The site on the nucleotide exchange factor GrpE from Actinomycetes posed a problem of mixed chemistry. Glutamates and an arginine crowded one helix, flanked by serines, alanines and glycines that offered little side chain to grip. An antibody Fv had to accommodate both the charges and the exposed backbone.

Target sequence: MIQPSETGVETIADELLDQALAERRALVQLCVYAMDRARSSGVVERIEEGLAGIGVTAVRPDGQRFDPSRHEAGGTVQTDDPTLDGLVAETEVVGFSDRGRTLRAPIVTVYTAR

Starting Fv: VH: QVQLQESGPGLVKPSETLSLTCTVSGFSVSDYLHHWVRQAPGKGLEWLGVIDDEGDTFYNTPFTSRLTISVDTSKNQFSLKLSSVTAADTAVYYCARQKHGGLDHWGQGTLVTVSS VL: EIVLTQSPDFQSVTPKEKVTITCRASQSIGRLLHWYQQKPDQSPKLLIKHASESQSGIPSRFSGSGSGTDFTLTINSLEAEDAATYYCQQNNIDQSTFGQGTKLEIK

All structures were modelled and all effects were computed from interface scores, with nothing measured experimentally. HC and LC denote the binder's heavy and light chains, each numbered sequentially. Every trial was built on, and compared with, the best design so far.

## Trial 1: LC N92D

LC N92D lowered predicted affinity. The CDR-L3 asparagine had only grazed target Glu49, and the aspartate variant could not be placed reliably. Repulsion between neighbouring carboxylates was a plausible cause.

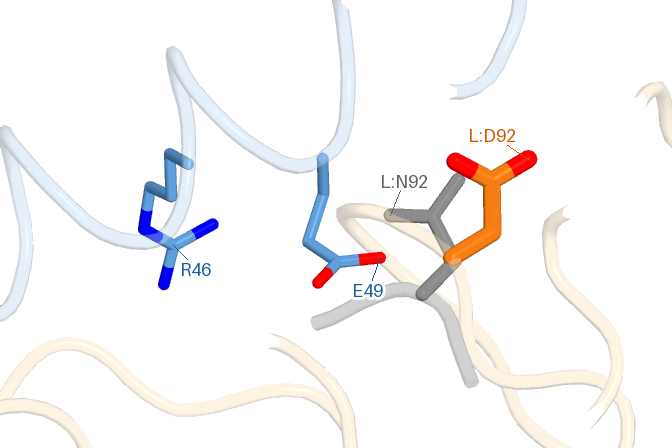
LC N92D with target Arg46 and Glu49, showing the old side chain in gray, the new in orange and target residues in blue. Only one of the repeated predictions is pictured each time, with dashes for its possible hydrogen bonds; some don't hold up in repeat predictions, and the text doesn't count them.

## Trial 2: LC E53S

LC E53S was inferior by the score. The CDR-L2 glutamate had made marginal contact with target Ala58, while serine left the binding geometry uncertain. So faint a contact did not explain the loss.

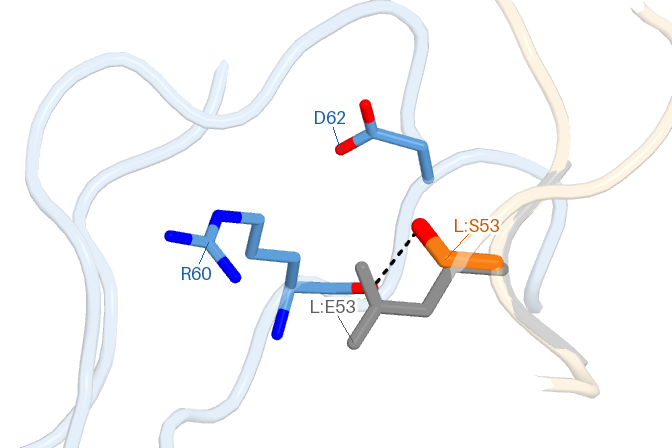
LC E53S with target Arg60 and Asp62, the old binder superimposed on the new pose.

## Trial 3: LC R31H

With LC R31H, predicted affinity fell. The CDR-L1 arginine had lain against target Gly55 and Thr57 and shared a backbone-to-backbone hydrogen bond with target Ala52. Histidine yielded no dependable model of the complex, leaving the cause unresolved.

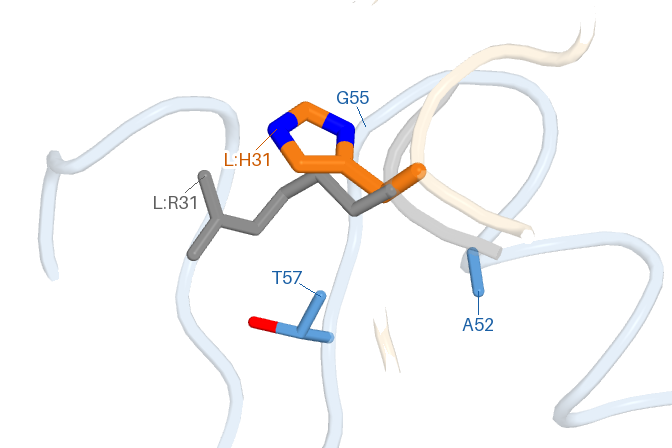
LC R31H with target Ala52, Gly55 and Thr57.

## Trial 4: LC E53Q

LC E53Q was superior by the score and was carried forward. Where glutamate had merely brushed target Ala58, glutamine hydrogen-bonded to its backbone. The amide has the same reach as the carboxylate but can also donate a hydrogen bond. Removing the charge was probably not enough by itself, since the shorter serine had been inferior.

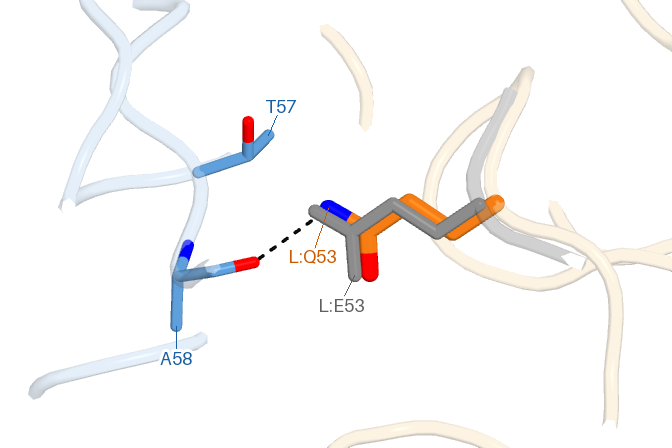
LC E53Q with target Thr57 and Ala58.

## Trial 5: LC I29W

Predicted affinity fell with LC I29W. Both side chains made only faint contact with target Ala52 and Gly53. Elsewhere, LC Ile93 gained contact with target Glu45, but target Arg46 lost its salt bridge to HC Asp52 and its packing with HC Phe58, and LC His50 parted from target Ala52. The bulky indole in CDR-L1 may have shifted how the whole Fv sat.

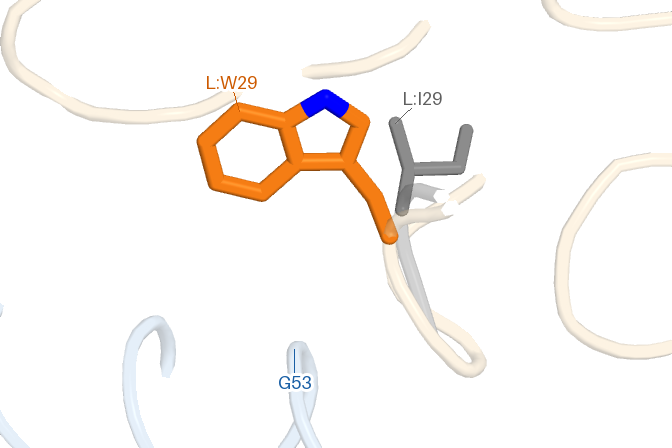
LC I29W with target Gly53.

## Trial 6: LC N91K

LC N91K raised predicted affinity and was retained. The CDR-L3 asparagine had scarcely reached target Glu49, whereas lysine formed a salt bridge with it. A longer side chain ending in a positive charge appeared well matched to this acidic part of the helix.

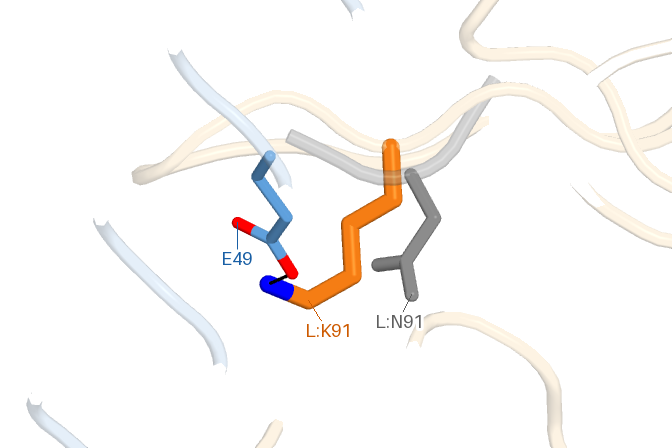
LC N91K with target Glu49.

## Trial 7: LC L32N

LC L32N was superior by the score and joined the best design so far. Leucine had rested against target Glu49 and Ala52. Asparagine kept both contacts and added a hydrogen bond to the backbone of that glutamate, which also gained a bond from the LC Asn92 backbone and lost one from HC Gln98. The compact amide probably helped by combining a close fit with a polar contact.

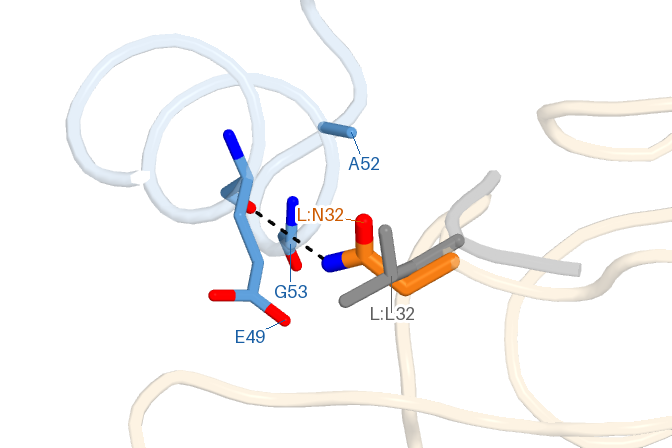
LC L32N with target Glu49, Ala52 and Gly53.

## Trial 8: LC N32F

With LC N32F, predicted affinity fell sharply. Phenylalanine settled on target Gly50 and Gly53, giving up the asparagine's contacts with target Glu49 and Ala52. LC Arg31 lost its hold on target Ala52 and Thr57, as did LC His50 on target Glu48. New HC contacts with target Arg46, Glu48 and Glu49 did not compensate. The ring was probably too large for this close approach and displaced CDR-L1.

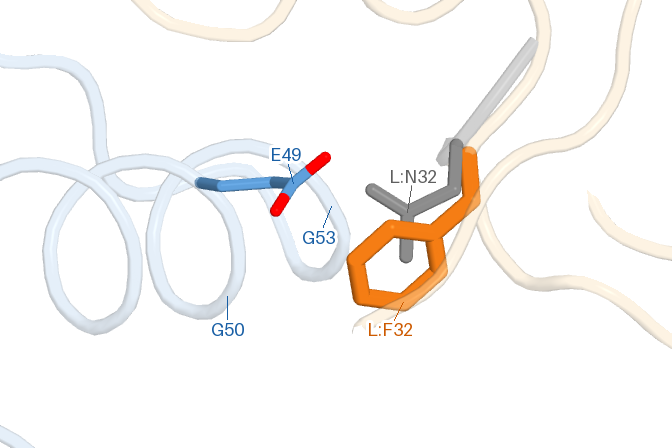
LC N32F with target Glu49, Gly50 and Gly53, the old binder superimposed on the new pose.

## Trial 9: LC I93Q

LC I93Q left predicted affinity about the same and was not kept. Glutamine preserved the backbone hydrogen bond to target Glu49 but lacked the isoleucine's packing against target Arg46, while HC Leu33 gained contact with target Ser41. The lost packing was apparently either minor or offset.

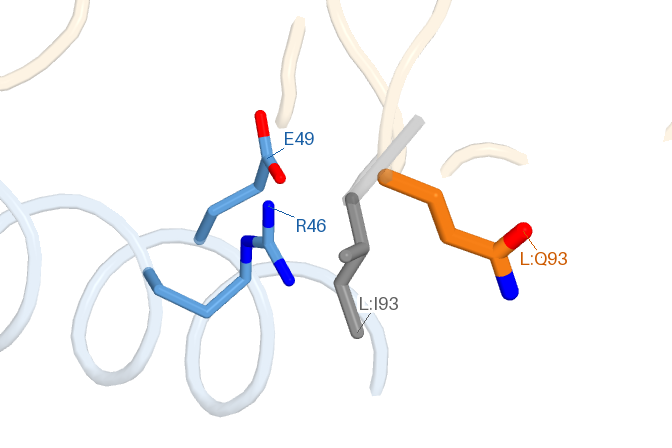
LC I93Q with target Arg46 and Glu49.

## Trial 10: HC Y32L

HC Y32L was comparable by the score, so tyrosine stayed. It had only skimmed target Ser41, whereas leucine hydrogen-bonded to that serine through its own backbone. HC Asp31 switched from a backbone to a side-chain bond with the same serine, and LC Asn92 lost its backbone bond to target Glu49. Hydrogen bonds seemed to be redistributed without net benefit.

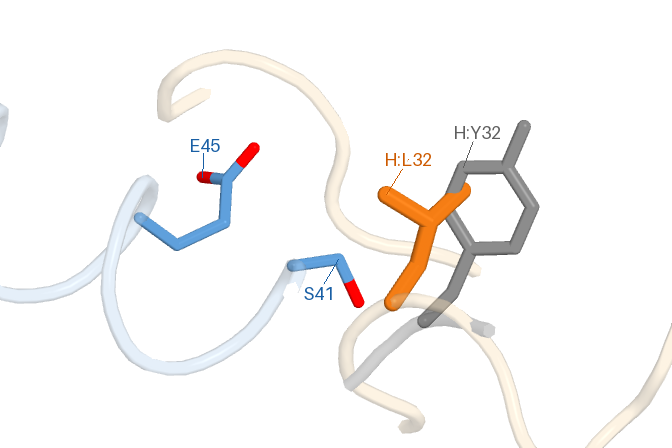
HC Y32L with target Ser41 and Glu45.

## Trial 11: HC Y32R + LC R31L

Predicted affinity rose with HC Y32R + LC R31L, and both swaps were carried forward. LC Leu31 kept the arginine's backbone bond to target Ala52 and its contact with target Thr57, and added packing against target Ala52 and Gly55. HC Arg32 remained peripheral, lightly touching target Glu45 as well as Ser41, while HC Asp53 lost a hydrogen bond to that serine. Leucine may have suited the small residues beneath it, and arginine the acidic helix, but neither swap was tested alone.

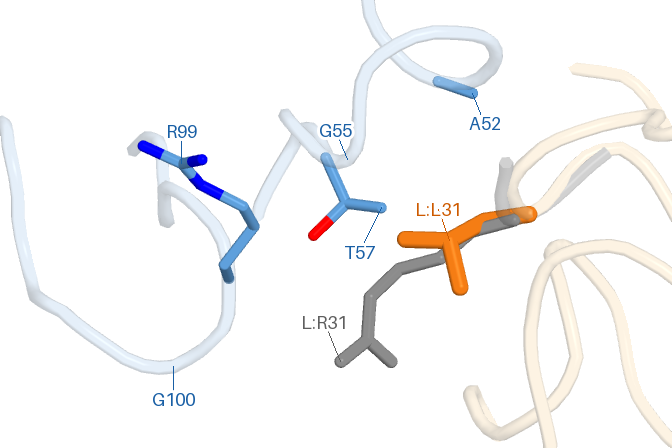
LC R31L with target Ala52, Gly55, Thr57, Arg99 and Gly100.

## Trial 12: LC S56K

LC S56K made no appreciable difference to the score and was set aside. Serine had been just within reach of target Asp62, and lysine lay against target Gly63. Contact at this edge of the site seemed to add little.

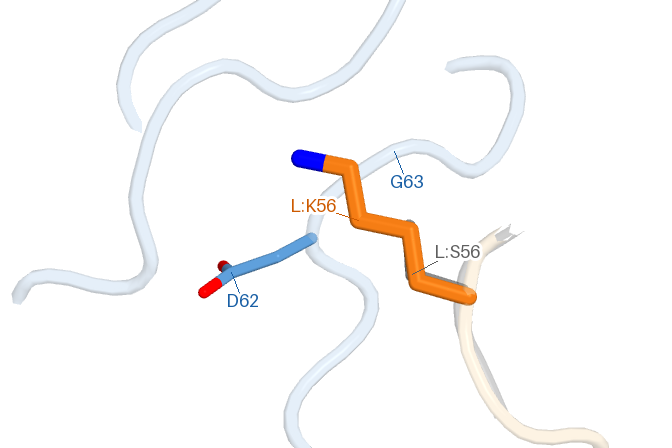
LC S56K with target Asp62 and Gly63.

## Trial 13: HC D31E

Predicted affinity held steady with HC D31E, which was not adopted. Both residues hydrogen-bonded to target Ser41 through their backbone, which probably explained why side-chain length mattered little.

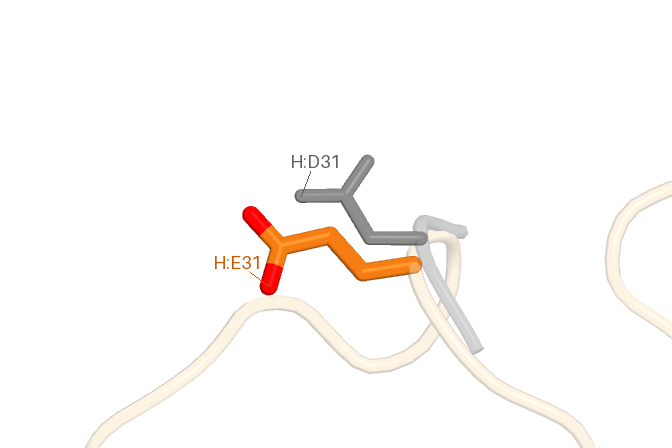
HC D31E, with no target residue near enough to be drawn.

## Trial 14: LC N92K

LC N92K was roughly level by the score and was dropped. A backbone hydrogen bond to target Glu49 replaced the asparagine's slight contact. Unlike LC Lys91, this lysine formed no salt bridge, suggesting that a positive charge needed the proper placement to help.

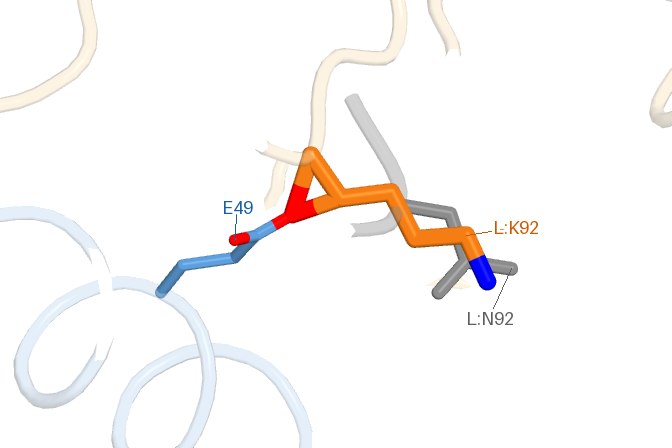
LC N92K with target Glu49.

## Trial 15: LC I93W

With LC I93W, predicted affinity was essentially unchanged, and isoleucine remained. Both residues leaned on target Arg46 and bonded to target Glu49 through their backbone. The larger side chain was accommodated but found no new partner.

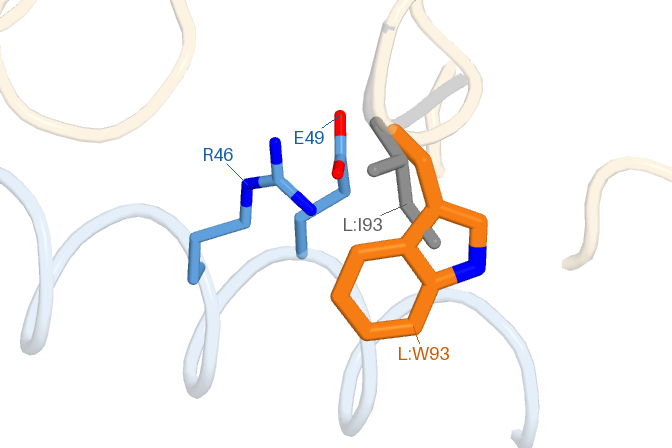
LC I93W with target Arg46 and Glu49.

## Trial 16: LC N92L + LC I93F

LC N92L + LC I93F scored about the same as the best design so far and was not retained. Leucine, like asparagine, hardly met target Glu49. Phenylalanine reproduced the isoleucine's packing with target Arg46 and backbone bond to target Glu49, consistent with a tolerant stretch of CDR-L3.

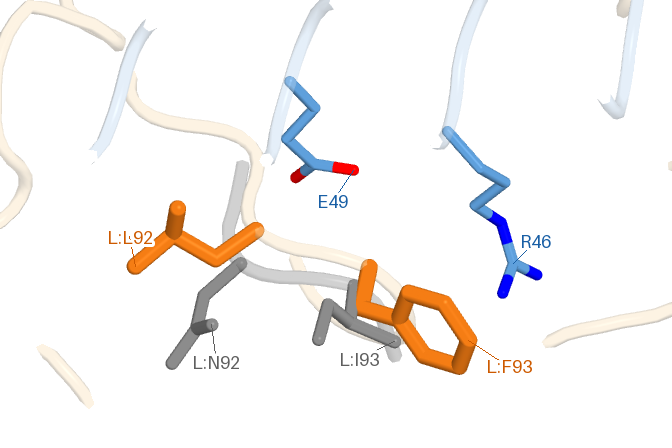
LC N92L + LC I93F with target Arg46 and Glu49.

## Trial 17: HC L33F + LC Q55E

HC L33F + LC Q55E brought no clear change in predicted affinity, and neither swap was kept. Phenylalanine extended the leucine's contact with target Glu45 to target Gly42 and Arg46, while neither residue at LC position 55 engaged the target consistently. Target Arg46 gained a salt bridge to HC Asp52 but lost contact with LC Ile93, and HC Asp53 lost its bond to the backbone of target Ser41. Gains and losses may have cancelled.

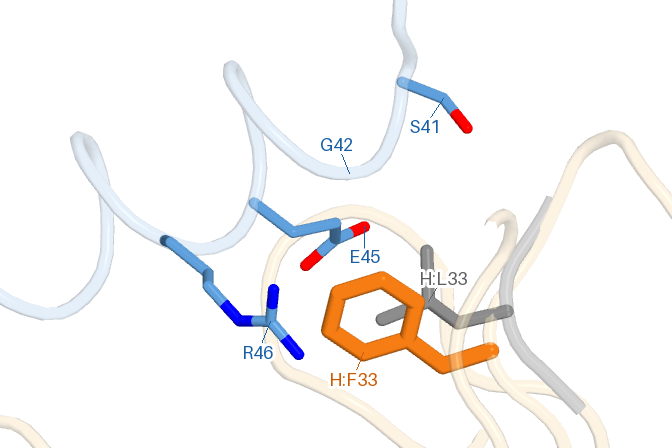
HC L33F with target Ser41, Gly42, Glu45 and Arg46.

The best design overall came from trial 11 and carried HC Y32R + LC R31L + LC L32N + LC E53Q + LC N91K. It was far superior to the start by the score, and its interface was predicted with confidence.

Final Fv: VH: QVQLQESGPGLVKPSETLSLTCTVSGFSVSDRLHHWVRQAPGKGLEWLGVIDDEGDTFYNTPFTSRLTISVDTSKNQFSLKLSSVTAADTAVYYCARQKHGGLDHWGQGTLVTVSS VL: EIVLTQSPDFQSVTPKEKVTITCRASQSIGLNLHWYQQKPDQSPKLLIKHASQSQSGIPSRFSGSGSGTDFTLTINSLEAEDAATYYCQQKNIDQSTFGQGTKLEIK

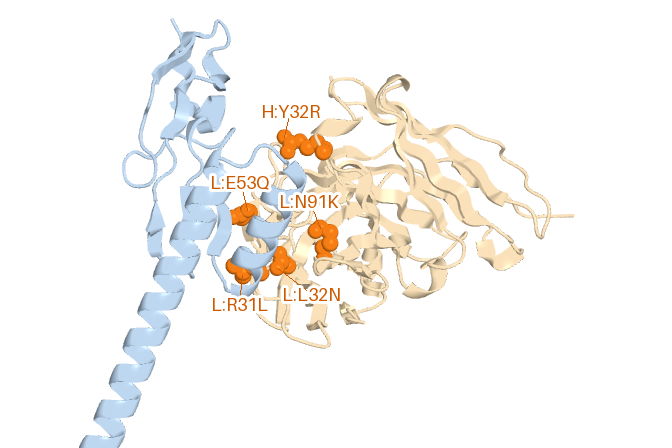
The final complex, with the target in pale blue, the binder in pale orange and side chains that differ from the start as orange spheres.

The predictions favored a binder that paired with the helix's glutamates and hydrogen-bonded to the nearby backbone. HC Leu33, Gln98, His100 and Gly101 surrounded target Glu45, with HC His100 also engaging target Arg60, while HC Asp53 and the HC Asp31 backbone held the target's Ser40 to Gly42 segment. On the LC, the preferred residues were lysine at 91 for target Glu49, a small amide at 32 for that glutamate's backbone, and a longer amide at 53 for the backbone of target Ala58. LC Leu31 was favored in combination with HC Arg32. LC position 93 kept its backbone bond with every side chain tried, and extra contact at the rim brought no predicted gain. The swaps to avoid, by the score, were large aromatics at LC 29 and especially LC 32, histidine at LC 31, serine at LC 53, and an acid at LC 92 beside target Glu49.